Mutating a nanobody against a CdiI immunity protein

The starting design is a 117-residue nanobody set against a CdiI immunity protein domain-containing protein from Cytophagales. No experiment stands behind the structures or binding outcomes here; all are computed predictions.

Target, possibly one domain of the full protein: MSLEEQHPSLFQFFAGYFPEADLDGLTDVEVVADFKKKNPQQVVQETQTALKKIPKEDSVLQEIANEANRYFETTEDAWQWVQMIRVELEK

Starting nanobody: QVQLAESGGGLVQPGGSLRLSCSASGGNFTINYWGWYRQAPGKQRELVASIRRGKIETTNYADSVKGRFTISRDNVEKRVYLEMNNLKPEDTAVYYCNAEHLAQLYWGQGTQVTVSS

Numbering runs sequentially along each chain and follows no antibody scheme. The nanobody sits across an acidic stretch of the target, D22 to V29. In its CDR1, Y33 hydrogen-bonds to the backbone of target G25, while T30 and N32 reach target E73 and Y71. In CDR2, R52 forms salt bridges with target D22 and D28. Framework residues L47 and N60 also meet this stretch, and CDR3 spans from target T27 and V29 to F72, W81 and M84. Each trial mutates the running best and is compared with it.

Q: What is the predicted binding consequence of R52S?

A: Decline. The binder's arginine bridges target D22 and D28, hydrogen-bonds to the L26 backbone and lies against R70 despite their like charges. Serine keeps hold of D22 alone. Binder T30 and N32 gain contacts around target Y71, but these apparently cannot replace a long, positive side chain between acids.

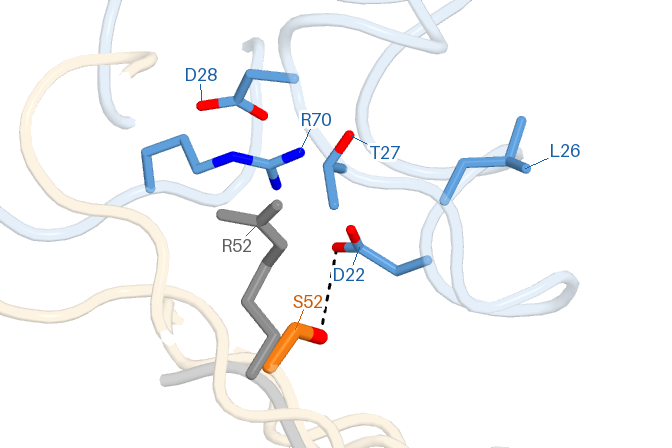
R52S near target D22, L26, D28 and R70, with the old side chain gray, the new one orange and target residues blue. Here and below, any dashes link polar atoms that lie close in one sampled model; the text counts only contacts that most of the models share.

Q: Hypothetically, would N32D with R53I make this binder worse or better at binding the target?

A: Better, the prediction says. Binder N32 hydrogen-bonds to the backbone of target Y71, whereas aspartate only grazes Y71 and F72. Binder R53 rests against Y71, and isoleucine finds no lasting partner. These thinner contacts don't explain the gain, and neither mutation can be credited alone. Both join the running best.

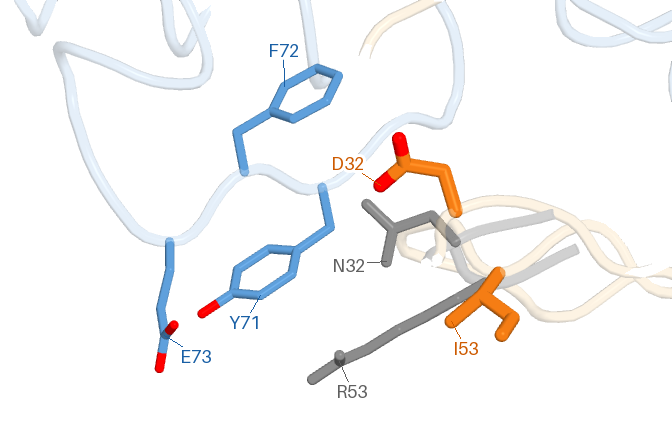
N32D and R53I with target Y71, F72 and E73.

Q: Assuming the L105M variant were built, would it beat the running best at binding the target?

A: Probably not; it is predicted to fall short. Leucine in CDR3 touches target T27 and V29, while methionine keeps only T27. A branched side chain may fit this spot more snugly than a flexible, unbranched one.

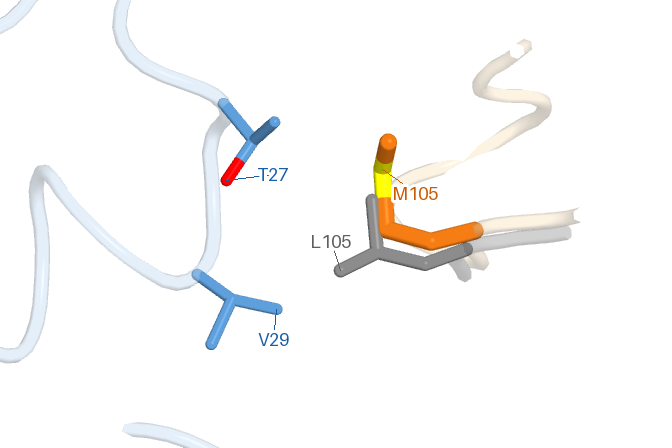
L105M with target T27 and V29.

Q: Does Y33L with R52E enhance predicted binding?

A: No, it reduces it greatly. The variant cannot be placed reliably on the target, so its contacts are unknown. Leucine lacks the hydroxyl that tyrosine can offer the target's G25 backbone, and glutamate would bring negative charge between target D22 and D28. Repulsion is plausible, though the pair doesn't isolate it.

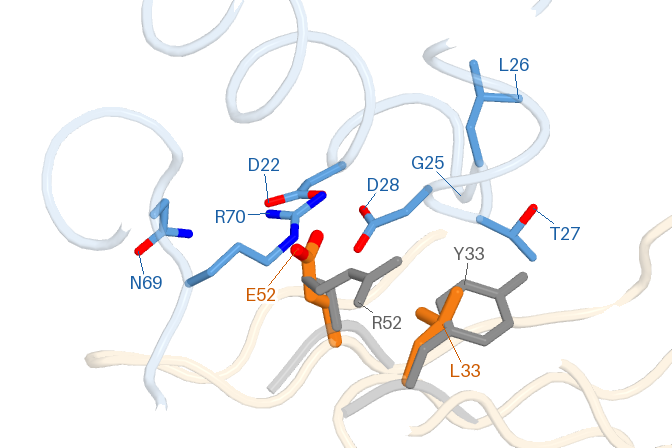
R52E and Y33L laid onto the earlier design's pose, with target D22, G25, T27, D28 and R70.

Q: What do R52Y and L102S together do to predicted binding?

A: Decline, and a steep one. Again the binder's position is uncertain. Tyrosine cannot reproduce arginine's salt bridges, and serine removes most of the greasy CDR3 side chain that lies against target F72, D77 and W81. Either loss could matter.

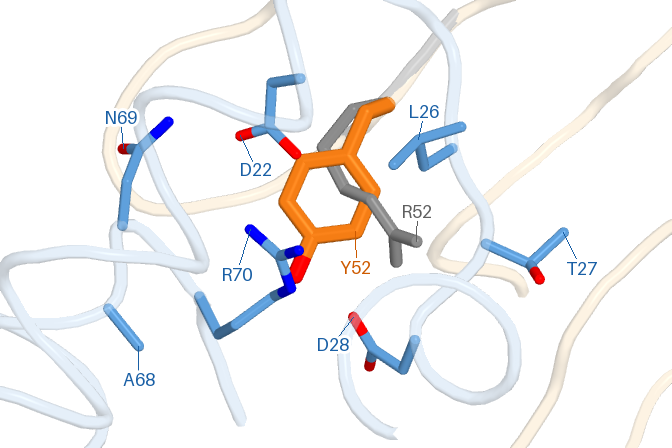
R52Y laid onto the earlier design's pose, with target D22, L26, D28 and R70.

Q: Would L102W be expected to make binding worse or better?

A: Neither; it comes out about the same. Tryptophan gives up leucine's contact with target F72 but keeps W81, reaches Q80 and M84, and hydrogen-bonds to D77 and its backbone. Binder T58 loses touch with target L23. The gains and losses seem to cancel, and leucine stays.

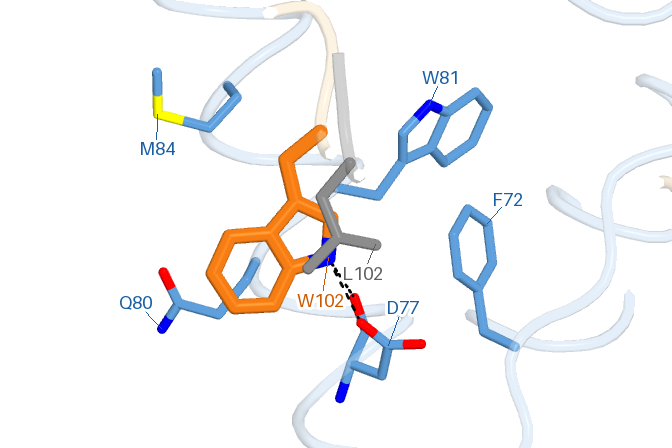
L102W with target F72, D77, Q80, W81 and M84.

Q: If built, would Y33F with L105E outdo the running best?

A: Probably not; predicted binding falls far short. Phenylalanine still covers target G25 and T27 but cannot hydrogen-bond to G25. Glutamate hydrogen-bonds to T27, yet loses V29 and adds negative charge near an acidic stretch. Binder R52 and N60 also lose their bonds to the target's L26 and L23 backbones, suggesting a wider loosening.

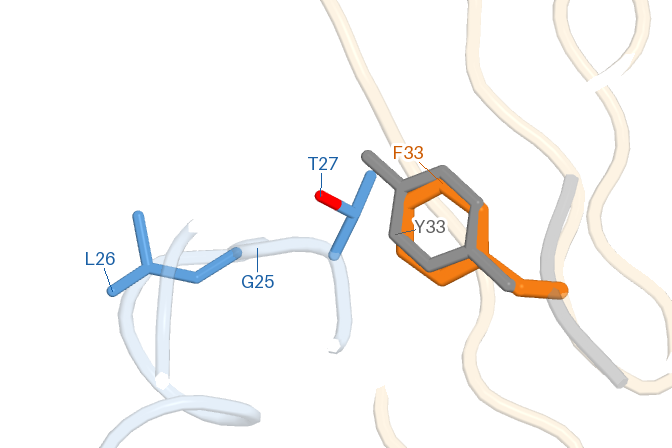
Y33F with target G25, L26 and T27.

Q: Is K55V with L105Y predicted to enhance binding?

A: No, it reduces it sharply. The backbone of binder K55, in CDR2, hydrogen-bonds to target N69, and L105 touches T27 and V29. Neither replacement holds any persistent contact. Binder N60 also loses its bond to target L23, and L102 leaves W81. Tyrosine may be too bulky here, but valine could equally be disturbing its loop.

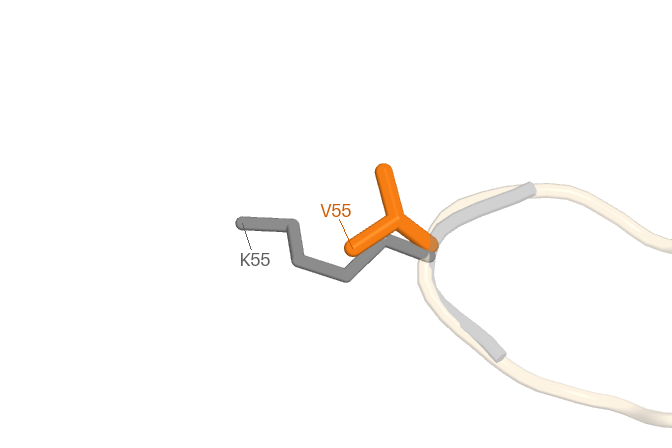
K55V, with the old binder laid onto the new pose and no target residue close enough to draw.

Q: What verdict describes the computed effect of H101R on binding?

A: Improvement. Histidine at this CDR3 position has no stable partner, while arginine forms a salt bridge with D77 on a target helix. Its extra reach and dependable positive charge probably account for the gain. H101R is carried forward.

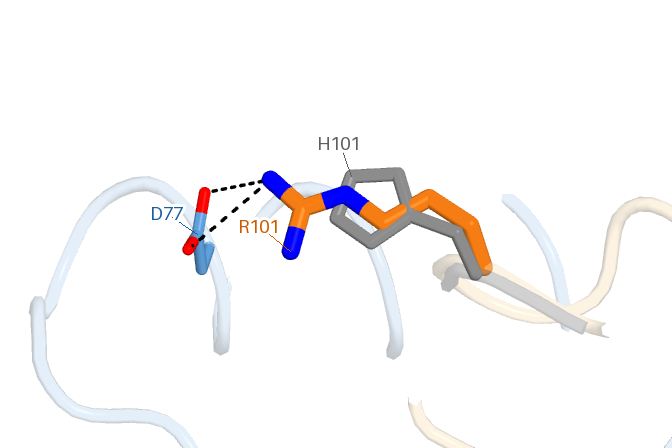
H101R with target D77.

Q: Hypothetically, would S50V with R52K leave binding worse or better?

A: Much worse, by prediction, and no dependable binding pose emerges. Binder S50 only brushes target G25, and valine adds bulk there. Lysine keeps the charge at 52 but lacks arginine's broad guanidinium group, which can engage D22, D28 and the L26 backbone together. Charge alone may be insufficient, although S50V clouds that reading.

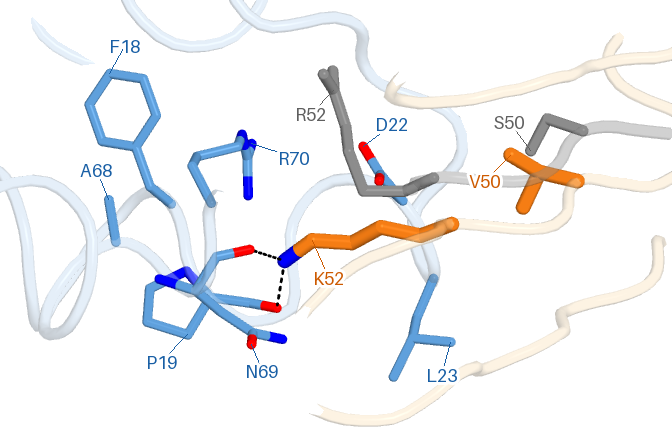
R52K and S50V with target residues including D22, L23, N69 and R70.

Q: Assuming Y33L with I56L were made, would it beat the running best?

A: Probably not; it is expected to bind less well. L33 keeps target T27 but loses G25 and its hydrogen bond. In CDR2, the I56 backbone bonds to target N69, and L56 does not. Binder K55 loses its N69 bond too, and R52 has less contact with D22. Y33L can evidently sit on the target, hinting that R52E was the more disruptive partner earlier.

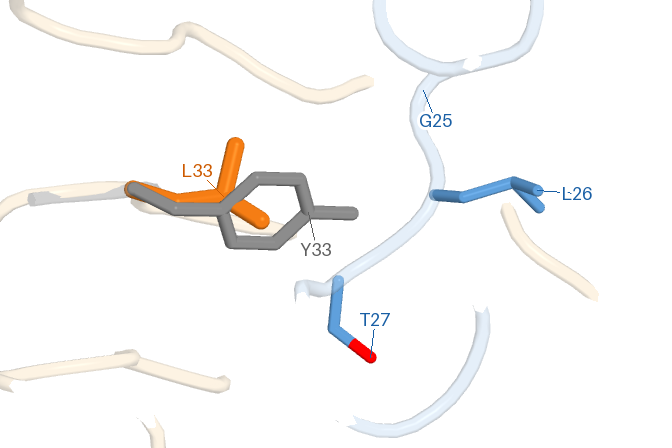
Y33L with target G25, L26 and T27.

Q: Does I56L with L102I enhance modelled binding?

A: No, it reduces it. L56 again lacks the backbone bond to target N69. I102 keeps target D77, Q80 and W81 but loses F72. Both swaps merely move a branch point, so shape seems to matter in at least one of these places.

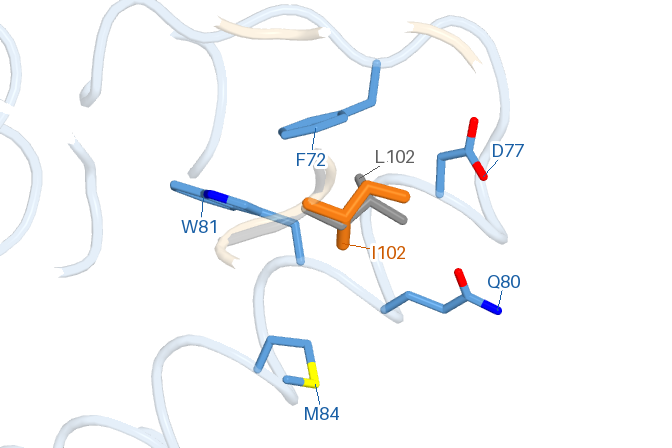
L102I with target F72, D77, Q80, W81 and M84.

Q: How does predicted binding respond to Y33Q with N98F?

A: Decline, by a wide margin. Glutamine hydrogen-bonds to the target's L26 backbone but gives up tyrosine's contacts with G25 and T27. Position 98 in CDR3 only skims T27 either way. Binder K55 gains a bond to target N66, while L105 loses V29. Losing the hold on G25 may hurt, as may accommodating a phenyl ring at 98.

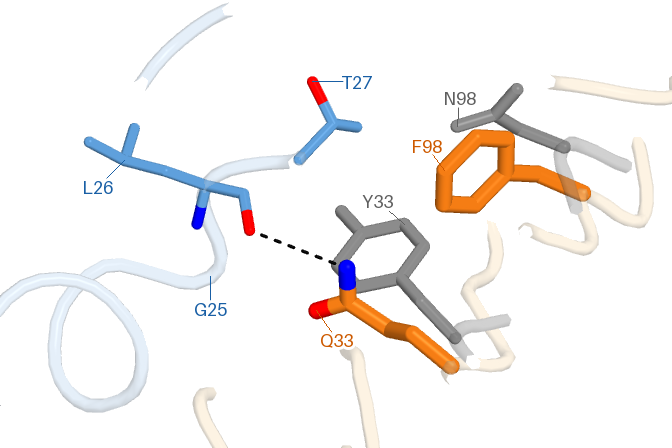
Y33Q and N98F with target G25, L26 and T27.

Q: Would K55N with L102W make predicted binding worse or better?

A: Worse. Asparagine keeps the backbone bond to target N69 and adds one to N66, but no longer lies against N69 as lysine does. Tryptophan again trades target F72 for M84 and bonds to the D77 backbone. Its earlier neutrality points toward K55N, but it now neighbors R101, so the cause remains open.

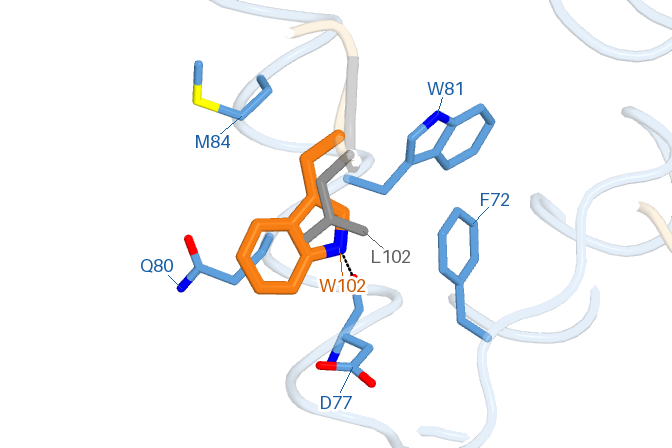
L102W with target F72, D77, Q80, W81 and M84.

Q: If the I53N variant were built, would it beat the running best?

A: Probably not; they are predicted to be about even. Isoleucine has no lasting target contact, and asparagine just grazes Y71. Binder R52 loses some contact with D22 and its bond to L26, without evident cost. Position 53 seems tolerant, and isoleucine stays.

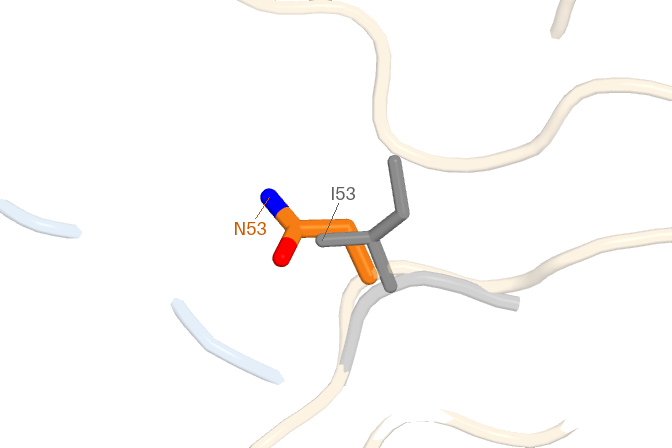
I53N, with no target residue close enough to draw.

Q: Is T30S with Y33R expected to enhance binding?

A: Yes, it enhances predicted binding. Position 30 makes no persistent contact before or after. R33 preserves the hydrogen bond to the target's G25 backbone and lies along L26 and T27. Binder N60 gains contact with target L23, while L105 loses V29, so that contact is not indispensable. Positive charge may suit this acidic neighborhood, although R33 forms no salt bridge and T30S could contribute. Both mutations are kept.

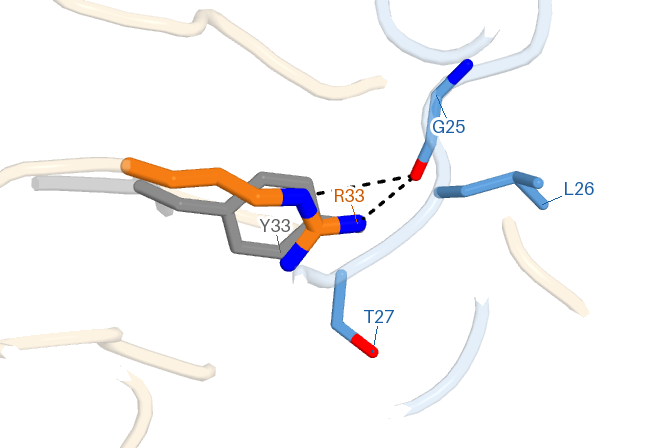
Y33R with target G25, L26 and T27.

The best design overall carries T30S, N32D, Y33R, R53I and H101R. It is predicted to bind far better than the start, with a confidently modelled interface.

Final nanobody: QVQLAESGGGLVQPGGSLRLSCSASGGNFSIDRWGWYRQAPGKQRELVASIRIGKIETTNYADSVKGRFTISRDNVEKRVYLEMNNLKPEDTAVYYCNAERLAQLYWGQGTQVTVSS

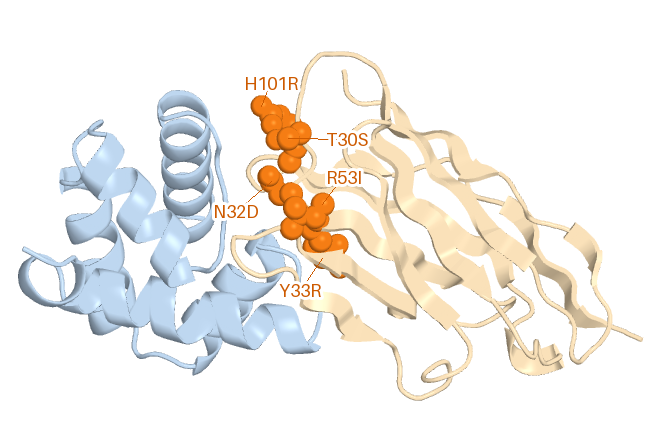
The final complex, with the target pale blue, the binder pale orange and side chains that differ from the start as orange spheres.

The predictions favor a binder that meets this target's acids with arginine: R52 for target D22 and D28, and R101 for D77. At binder position 33, they favor a long side chain that hydrogen-bonds to the G25 backbone, either tyrosine or, alongside T30S, arginine. Binder L47, T58, N60 and E100 complete the hold on that stretch, though none was varied.

They also favor keeping K55 and I56, whose backbones bond to target N69, leucine at 105 against T27, and a sizeable hydrophobic residue at 102, where leucine reaches F72 and tryptophan alone offers no gain. Position 53 appears more forgiving. The changes to avoid, though many were tried only in pairs, are replacing R52 or L105, giving up the G25 bond at 33, and disturbing the CDR2 backbone beside N69.